Client: My antibody Fv covers a surface of helices and connecting loops on the CARD domain of mouse NLRP1b, allele 1.

Target: HFMDQHREQLVARVTSVDPLLDKLHGLVLNEESYEAVRAENTNQDKMRKLFNLSRSWSRACKDLFYQALKETHPHLVMDLLEKS

Starting Fv: VH: EVQLLESGGGLVQPGGSLRLSCAASGFTYDDYDDSWVRQAPGKGLEWVSSITDSSSSTYYADSVKGRFTISRDNSKNTLYLQMNSLRAEDTAVYYCAREYDPDHNLEKFEEVWGQGTTVTVSS VL: QAVLTQPASLSASPGASASLTCTLRSGLNVGRKLIYWYQQKPGSPPQYLLRYFSDSFKQQGSGVPSRFSGSKDASANAGILLISGLQSEDEADYYCMILDLHHYVFGGGTKLTVL

Backbone model:
Amino acid sequence: HFMDQHREQLVARVTSVDPLLDKLHGLVLNEESYEAVRAENTNQDKMRKLFNLSRSWSRACKDLFYQALKETHPHLVMDLLEKS
Amino acid sequence: EVQLLESGGGLVQPGGSLRLSCAASGFTYDDYDDSWVRQAPGKGLEWVSSITDSSSSTYYADSVKGRFTISRDNSKNTLYLQMNSLRAEDTAVYYCAREYDPDHNLEKFEEVWGQGTTVTVSS
Amino acid sequence: QAVLTQPASLSASPGASASLTCTLRSGLNVGRKLIYWYQQKPGSPPQYLLRYFSDSFKQQGSGVPSRFSGSKDASANAGILLISGLQSEDEADYYCMILDLHHYVFGGGTKLTVL
Repeated sequence: HFMDQHREQLVARVTSVDPLLDKLHGLVLNEESYEAVRAENTNQDKMRKLFNLSRSWSRACKDLFYQALKETHPHLVMDLLEKS
Repeated sequence: EVQLLESGGGLVQPGGSLRLSCAASGFTYDDYDDSWVRQAPGKGLEWVSSITDSSSSTYYADSVKGRFTISRDNSKNTLYLQMNSLRAEDTAVYYCAREYDPDHNLEKFEEVWGQGTTVTVSS
Repeated sequence: QAVLTQPASLSASPGASASLTCTLRSGLNVGRKLIYWYQQKPGSPPQYLLRYFSDSFKQQGSGVPSRFSGSKDASANAGILLISGLQSEDEADYYCMILDLHHYVFGGGTKLTVL
């Protein structure tokens, strides 16, 4: 999946993490998971925590993550698609 | 061609157990999710259970949680549903379904369904 | 309350269009949901038709005619399956489905009659 293929780049380059989490809240992330990720101190740690949770996600959940990422970070997504 | 075929259905008394199998053929992908969906006679579709592509996570509808167990043997390309403590309301045709992305880039999405196997729970 | 509500039946003429609705309950937002659509003919298993999130994020199943399309009506909080140029073989039951917190939920289904 795109999400798994680009884990390192996404951890390094996603900056608007809280807006991304808000799109996933109540969709892919229950309240406990949402709060746990949001409580991390850095964007990188938030993304690492999110990726750890994502190991249990279905394909549909990962597709929804991709859509949320495309809405919040469209240039990052476009750049990663061109490099792949 | 990609095909799914369910087996293991039958007549069972309340409280009994059955194990359903879903044999997959024609697949060359490792990246797929599997589900069981049931349909009671004259009724609509009800999702029962899913298992992720890595078999790292399983999910269940509240109506079957604790009684049913989904599993997959990737070496045999076979999906299973172990059904314990069966009730009359579990009577249905049980379908397996597999979703996958043949291009691995979100441009395509495919979902294939089996023909179903009938489970009847009756005394 | 049901998570997804579909009308029980709908009739339309051959060559016309049918618009099948899938309404989400209060508290869910259709704009944030990936809507799946399935067709089921009598005596047959369901068949995947398409899924729709937005015009830039949608996928149609192989072999599904282009006259089937998905959309959303935000004011009605509903997913829409549009079938244009109706043919007699389109007479079937149609189900919507969504993912809600790792669980899939089906609508009750709509029986489409082509008269």

How should I read the variants?

Consultant: All structures and binding effects here are computed, not measured. Each round is compared with the parent sequence, the best design so far. Numbering runs sequentially along each chain.

Client: Briefly, how does heavy-chain D31E/E107L with light-chain L101F change binding?

Consultant: It boosts predicted binding and becomes the parent sequence. In CDR-L3, leucine meets target N30, while the broader phenylalanine also covers G26 and L29. Heavy-chain E31 keeps the salt bridge to target R59 and adds a hydrogen bond to the target's H1 backbone. Heavy-chain L107 only grazes target K70. No mutation earns the credit alone.

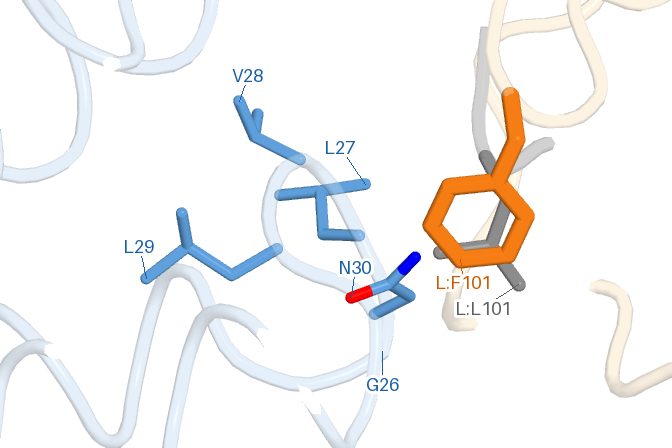
Light-chain L101F beside target G26 to N30, with the old side chain gray, the new orange and target residues blue. The close-ups each come from a single predicted structure, whose polar contacts are dashed; the text goes by what most predictions agree on, which may be fewer bonds.

Client: Does heavy-chain S55G with light-chain F57A/F101N strengthen binding?

Consultant: No, predicted binding gets far weaker. Light-chain position 57 keeps target Q67 but loses D63 and L64, and light-chain N101 hardly reaches target N30. Heavy-chain position 55 has no stable contact either way, so losing the aromatic rings is the likely cause.

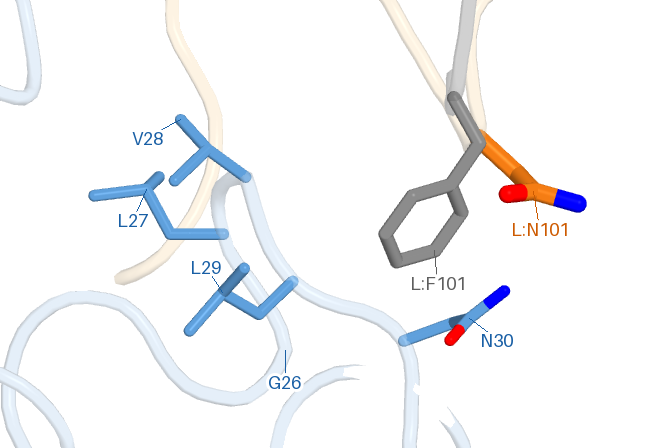
Light-chain F101N beside target G26 to N30.

Client: Summarise the effect of heavy-chain F109P with light-chain L28I.

Consultant: Predicted binding is essentially unaltered, so the parent sequence stays. Both residues at heavy-chain 109 merely brush target D63, and neither at light-chain 28 holds a contact.

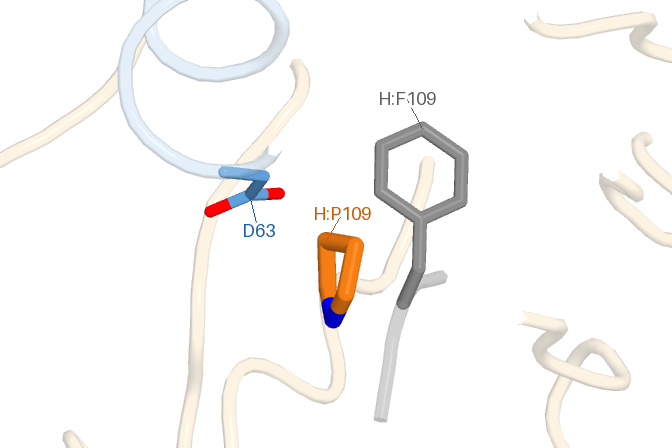
Heavy-chain F109P beside target D63.

Client: Is heavy-chain F109P with light-chain H103K likely to hurt the interaction?

Consultant: No, it is predicted to help, and both mutations carry forward. Neither new residue holds a target contact, so the benefit may be indirect. Heavy-chain D53 gains a salt bridge to target R59 and heavy-chain L107 settles against target D63, although heavy-chain E99 brings a like charge near that aspartate.

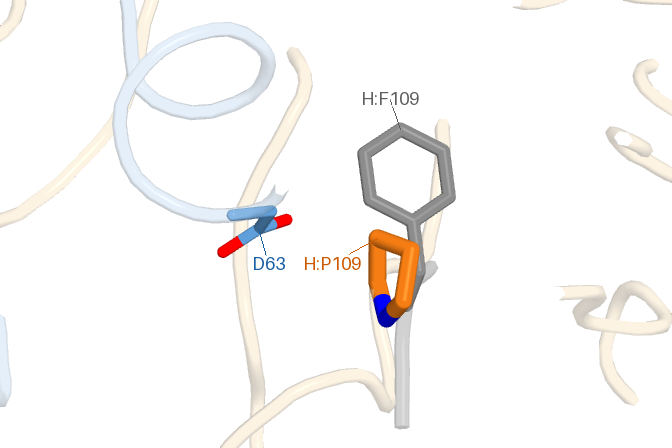
Heavy-chain F109P beside target D63.

Client: Would heavy-chain S57I/Y59F with light-chain F101D make a stronger or weaker binder?

Consultant: Far weaker, by prediction. Light-chain D101 abandons the target's G26 to N30 loop, where a small charged group probably cannot replace a ring. Without its hydroxyl, heavy-chain position 59 loses its hydrogen bond to the target's S56 backbone. Heavy-chain I57 rests on target S56, as serine does.

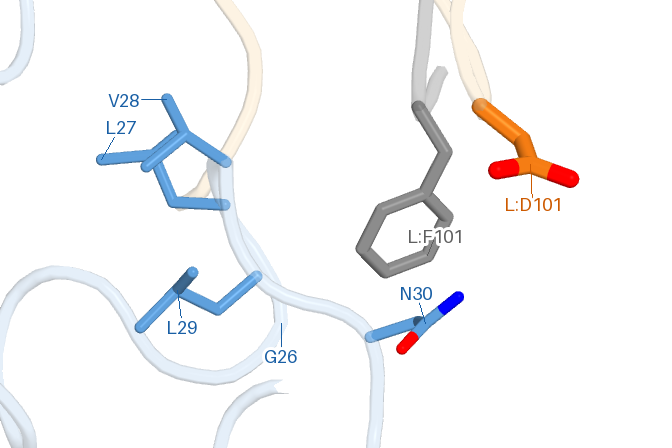
Light-chain F101D beside target G26 to N30.

Client: How does heavy-chain D33Y/L107R with light-chain H102L change binding?

Consultant: It severely erodes predicted binding. In the parent sequence, heavy-chain D33 contacts target S58 and R59, heavy-chain L107 meets target D63 and Y66, and light-chain H102 lies against target W57. The variant cannot be placed reliably on the target, so its contacts cannot explain the loss.

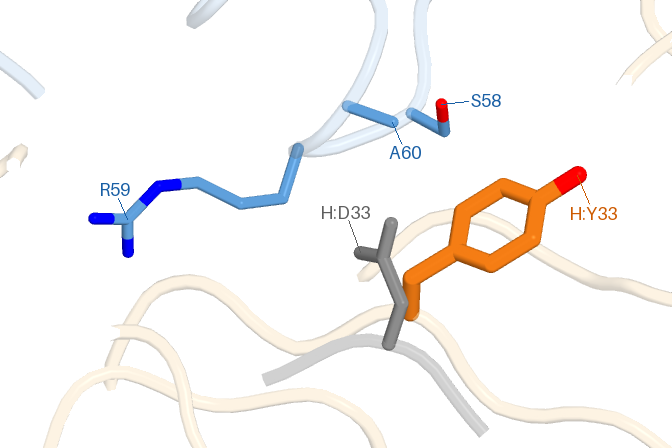
Heavy-chain D33Y with target S58, R59 and A60.

Client: Does light-chain H102N strengthen binding?

Consultant: Yes, predicted binding strengthens slightly, and this becomes the parent sequence. Histidine's packing against target W57 gives way to a hydrogen bond with the S58 backbone, which plausibly suits a small amide. Heavy-chain S54 also gains a hydrogen bond to the target's R55 backbone.

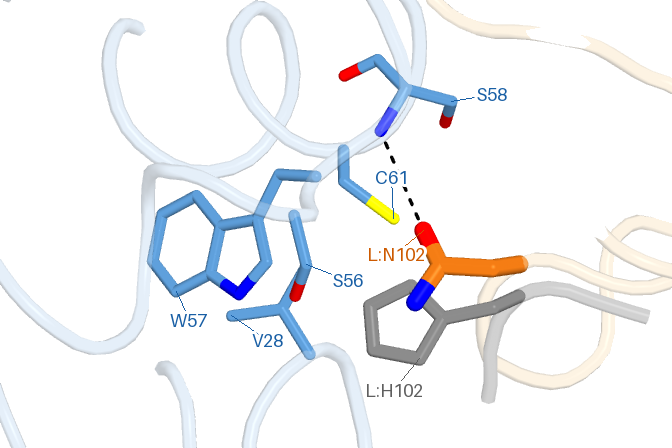
Light-chain H102N near target S56, W57 and S58.

Client: Sum up the round with heavy-chain Y100Q and light-chain F57R.

Consultant: Greatly reduced predicted binding. The arginine gains a salt bridge to target E71 and a hydrogen bond to the K23 backbone, but sits near that lysine's positive charge and gives up the ring's packing on target D63 and L64. Those costs may outweigh the gains. Heavy-chain position 100 skims target R59 either way.

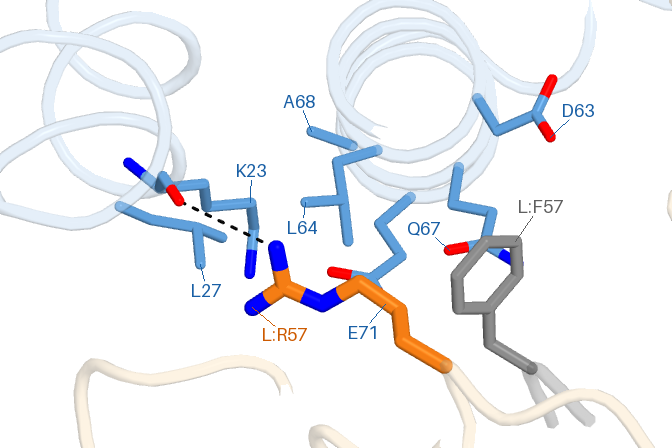
Light-chain F57R among target K23, D63, L64, Q67 and E71.

Client: Is heavy-chain N105S with light-chain F101I likely to hurt?

Consultant: Yes, it is expected to hurt. Phenylalanine spans target G26 to N30, whereas the branched isoleucine reaches only N30. The shorter heavy-chain S105 also loses target L81. Either loss of packing could contribute.

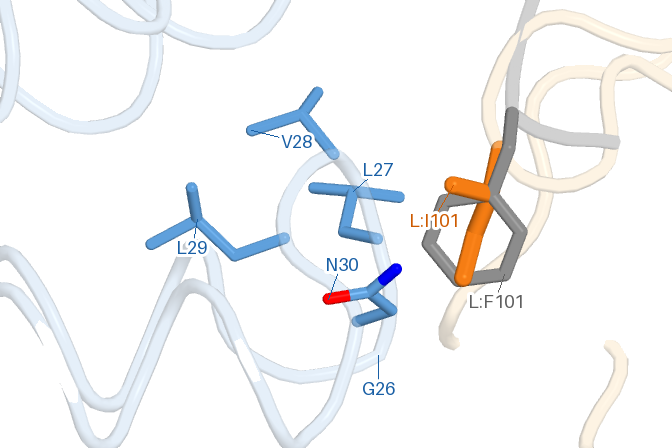
Light-chain F101I beside target G26 to N30.

Client: Stronger or weaker with heavy-chain E31D/L106F and light-chain F101L?

Consultant: Weaker, as modelled. Light-chain L101 only grazes the target loop that phenylalanine covers. Heavy-chain D31 still pairs with target R59 but no longer reaches the target's H1 backbone. Heavy-chain F106 adds packing against target F2, Y66 and L81, apparently too little to compensate.

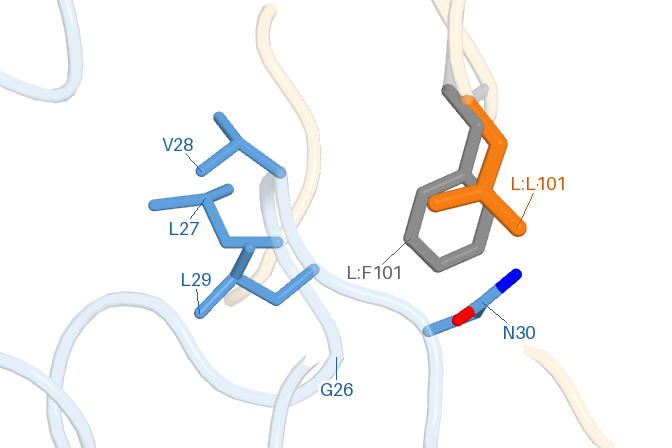
Light-chain F101L beside target G26 to N30.

Client: Explain briefly what heavy-chain E31Y/L107F does to binding.

Consultant: It erodes predicted binding. The uncharged tyrosine forfeits the salt bridge to target R59 and the hydrogen bond to target H1. Heavy-chain F107 meets target D63 and Y66 just as leucine does, making the lost glutamate the likelier cause.

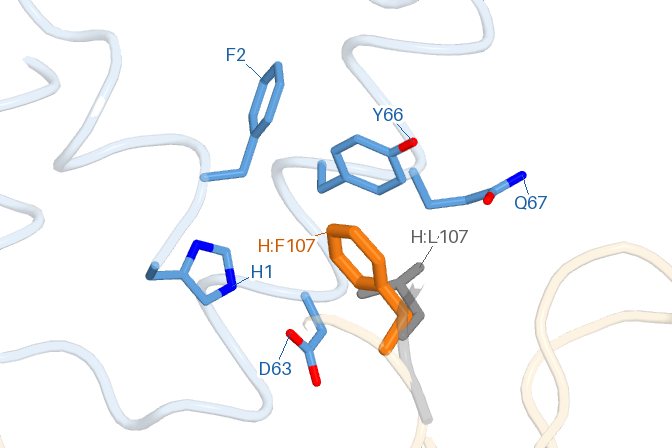
Heavy-chain L107F near target D63, Y66 and Q67.

Client: Does heavy-chain Y59S with light-chain F101Y/Y104T strengthen binding?

Consultant: No, predicted binding gets much weaker. Heavy-chain S59 loses the hydrogen bond to the target's S56 backbone. Light-chain Y101 keeps target G26, V28 and N30 but drops L27 and L29, and light-chain T104 loses faint contact with target S58 and A60. Heavy-chain E31 also lets go of target H1 and R59, suggesting a wider disturbance.

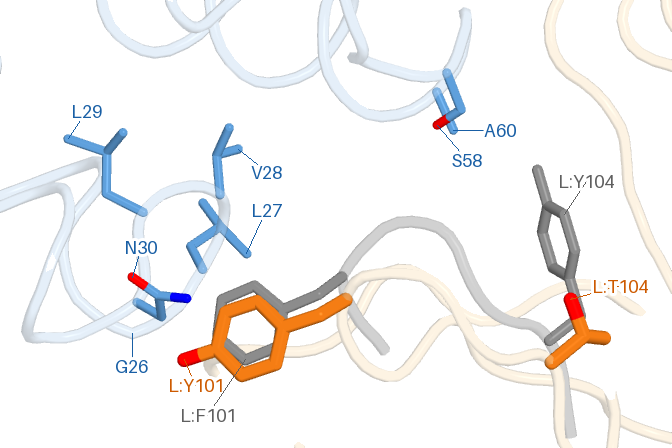
Light-chain F101Y/Y104T with target G26 to N30, S58 and A60.

Client: Summarise the consequence of heavy-chain E31Y/S54A.

Consultant: Sharply reduced predicted binding. Heavy-chain Y31 makes a backbone hydrogen bond with target R59, but the salt bridge and the bond to target H1 are gone. Alanine, lacking a hydroxyl, loses serine's bond to the target's R55 backbone and just brushes K62. These polar losses probably add up.

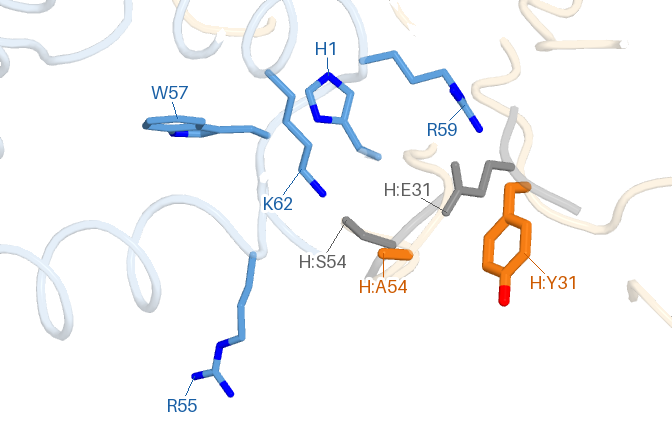
Heavy-chain E31Y/S54A near target H1, R55, R59 and K62.

Client: Would heavy-chain L107W with light-chain F101W/Y104M hurt the interaction?

Consultant: Yes, it is predicted to, though the contacts don't clearly show why. Light-chain W101 still covers target G26 to N30, and heavy-chain W107 trades target D63 for K70 while adding a hydrogen bond to target Y66. Light-chain M104 loses only glancing contact with target S58 and A60.

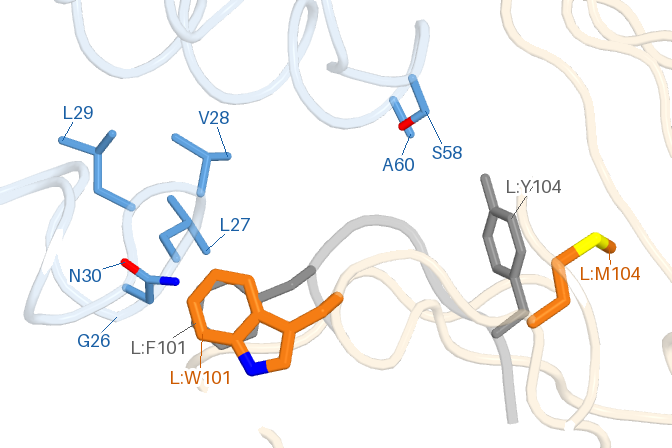
Light-chain F101W/Y104M with target G26 to N30, S58 and A60.

Client: Would you call heavy-chain D33E stronger or weaker?

Consultant: Weaker, by prediction. Glutamate keeps contact with target S58 and the hydrogen bond to the R59 backbone, but stops packing against that arginine. Heavy-chain T52, D53 and S54 lose their respective packing, salt bridge and hydrogen bond with target S58, R59 and R55. With charge unchanged, the extra length probably unsettles a close fit.

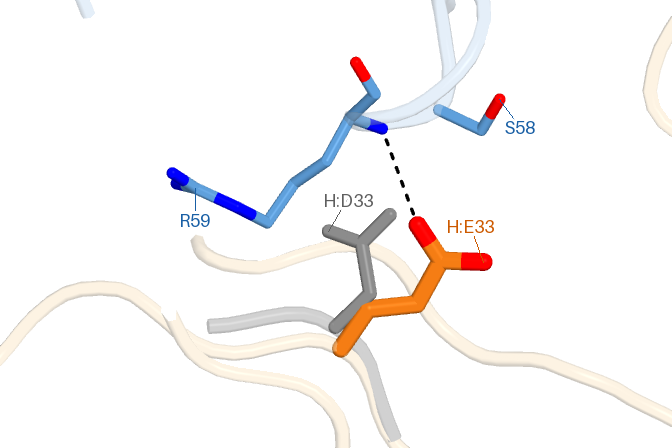
Heavy-chain D33E beside target S58 and R59.

Client: Which variant ranks highest overall?

Consultant: The one carrying heavy-chain D31E/E107L/F109P and light-chain L101F/H102N/H103K. It is predicted to bind far better than the start, with a confidently modelled interface.

Its sequence: VH: EVQLLESGGGLVQPGGSLRLSCAASGFTYDEYDDSWVRQAPGKGLEWVSSITDSSSSTYYADSVKGRFTISRDNSKNTLYLQMNSLRAEDTAVYYCAREYDPDHNLLKPEEVWGQGTTVTVSS VL: QAVLTQPASLSASPGASASLTCTLRSGLNVGRKLIYWYQQKPGSPPQYLLRYFSDSFKQQGSGVPSRFSGSKDASANAGILLISGLQSEDEADYYCMILDFNKYVFGGGTKLTVL

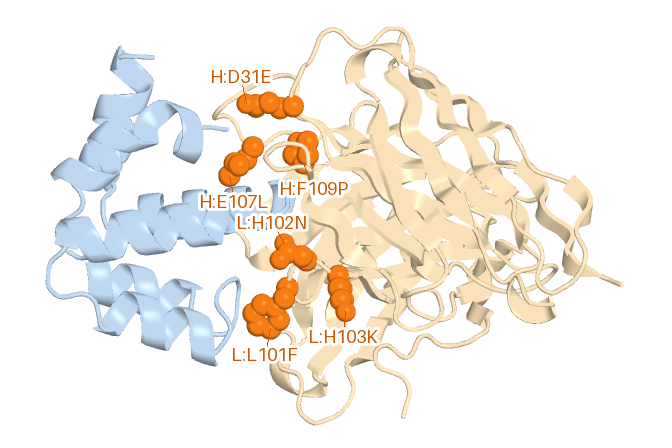
The whole final complex, with the target pale blue, the binder pale orange and side chains that differ from the start as orange spheres.

Client: What does this target want from a binder?

Consultant: Most mutations come in groups, so preferences at single positions are largely inferred. Around target R59, the predictions favor acids of the appropriate length: glutamate at heavy-chain 31 and aspartate at heavy-chain 33, supported by heavy-chain D53. Along the target backbone from R55 to S58, they favor hydrogen-bonding side chains such as heavy-chain S54 and Y59 and, by a small margin, light-chain N102.

For packing, they favor phenylalanine at light-chain 101, across target G26 to N30, and at light-chain 57, over target D63, L64 and Q67. Leucine at heavy-chain 107 covers target D63 and Y66, while heavy-chain P109 and light-chain K103 appear to help indirectly as a pair.

The predictions argue against replacing either phenylalanine, especially with something small or charged, and even variants with tyrosine or tryptophan at light-chain 101 rank lower. They also disfavor removing the charge at heavy-chain 31, lengthening heavy-chain D33, or stripping the hydroxyls that reach the target's backbone.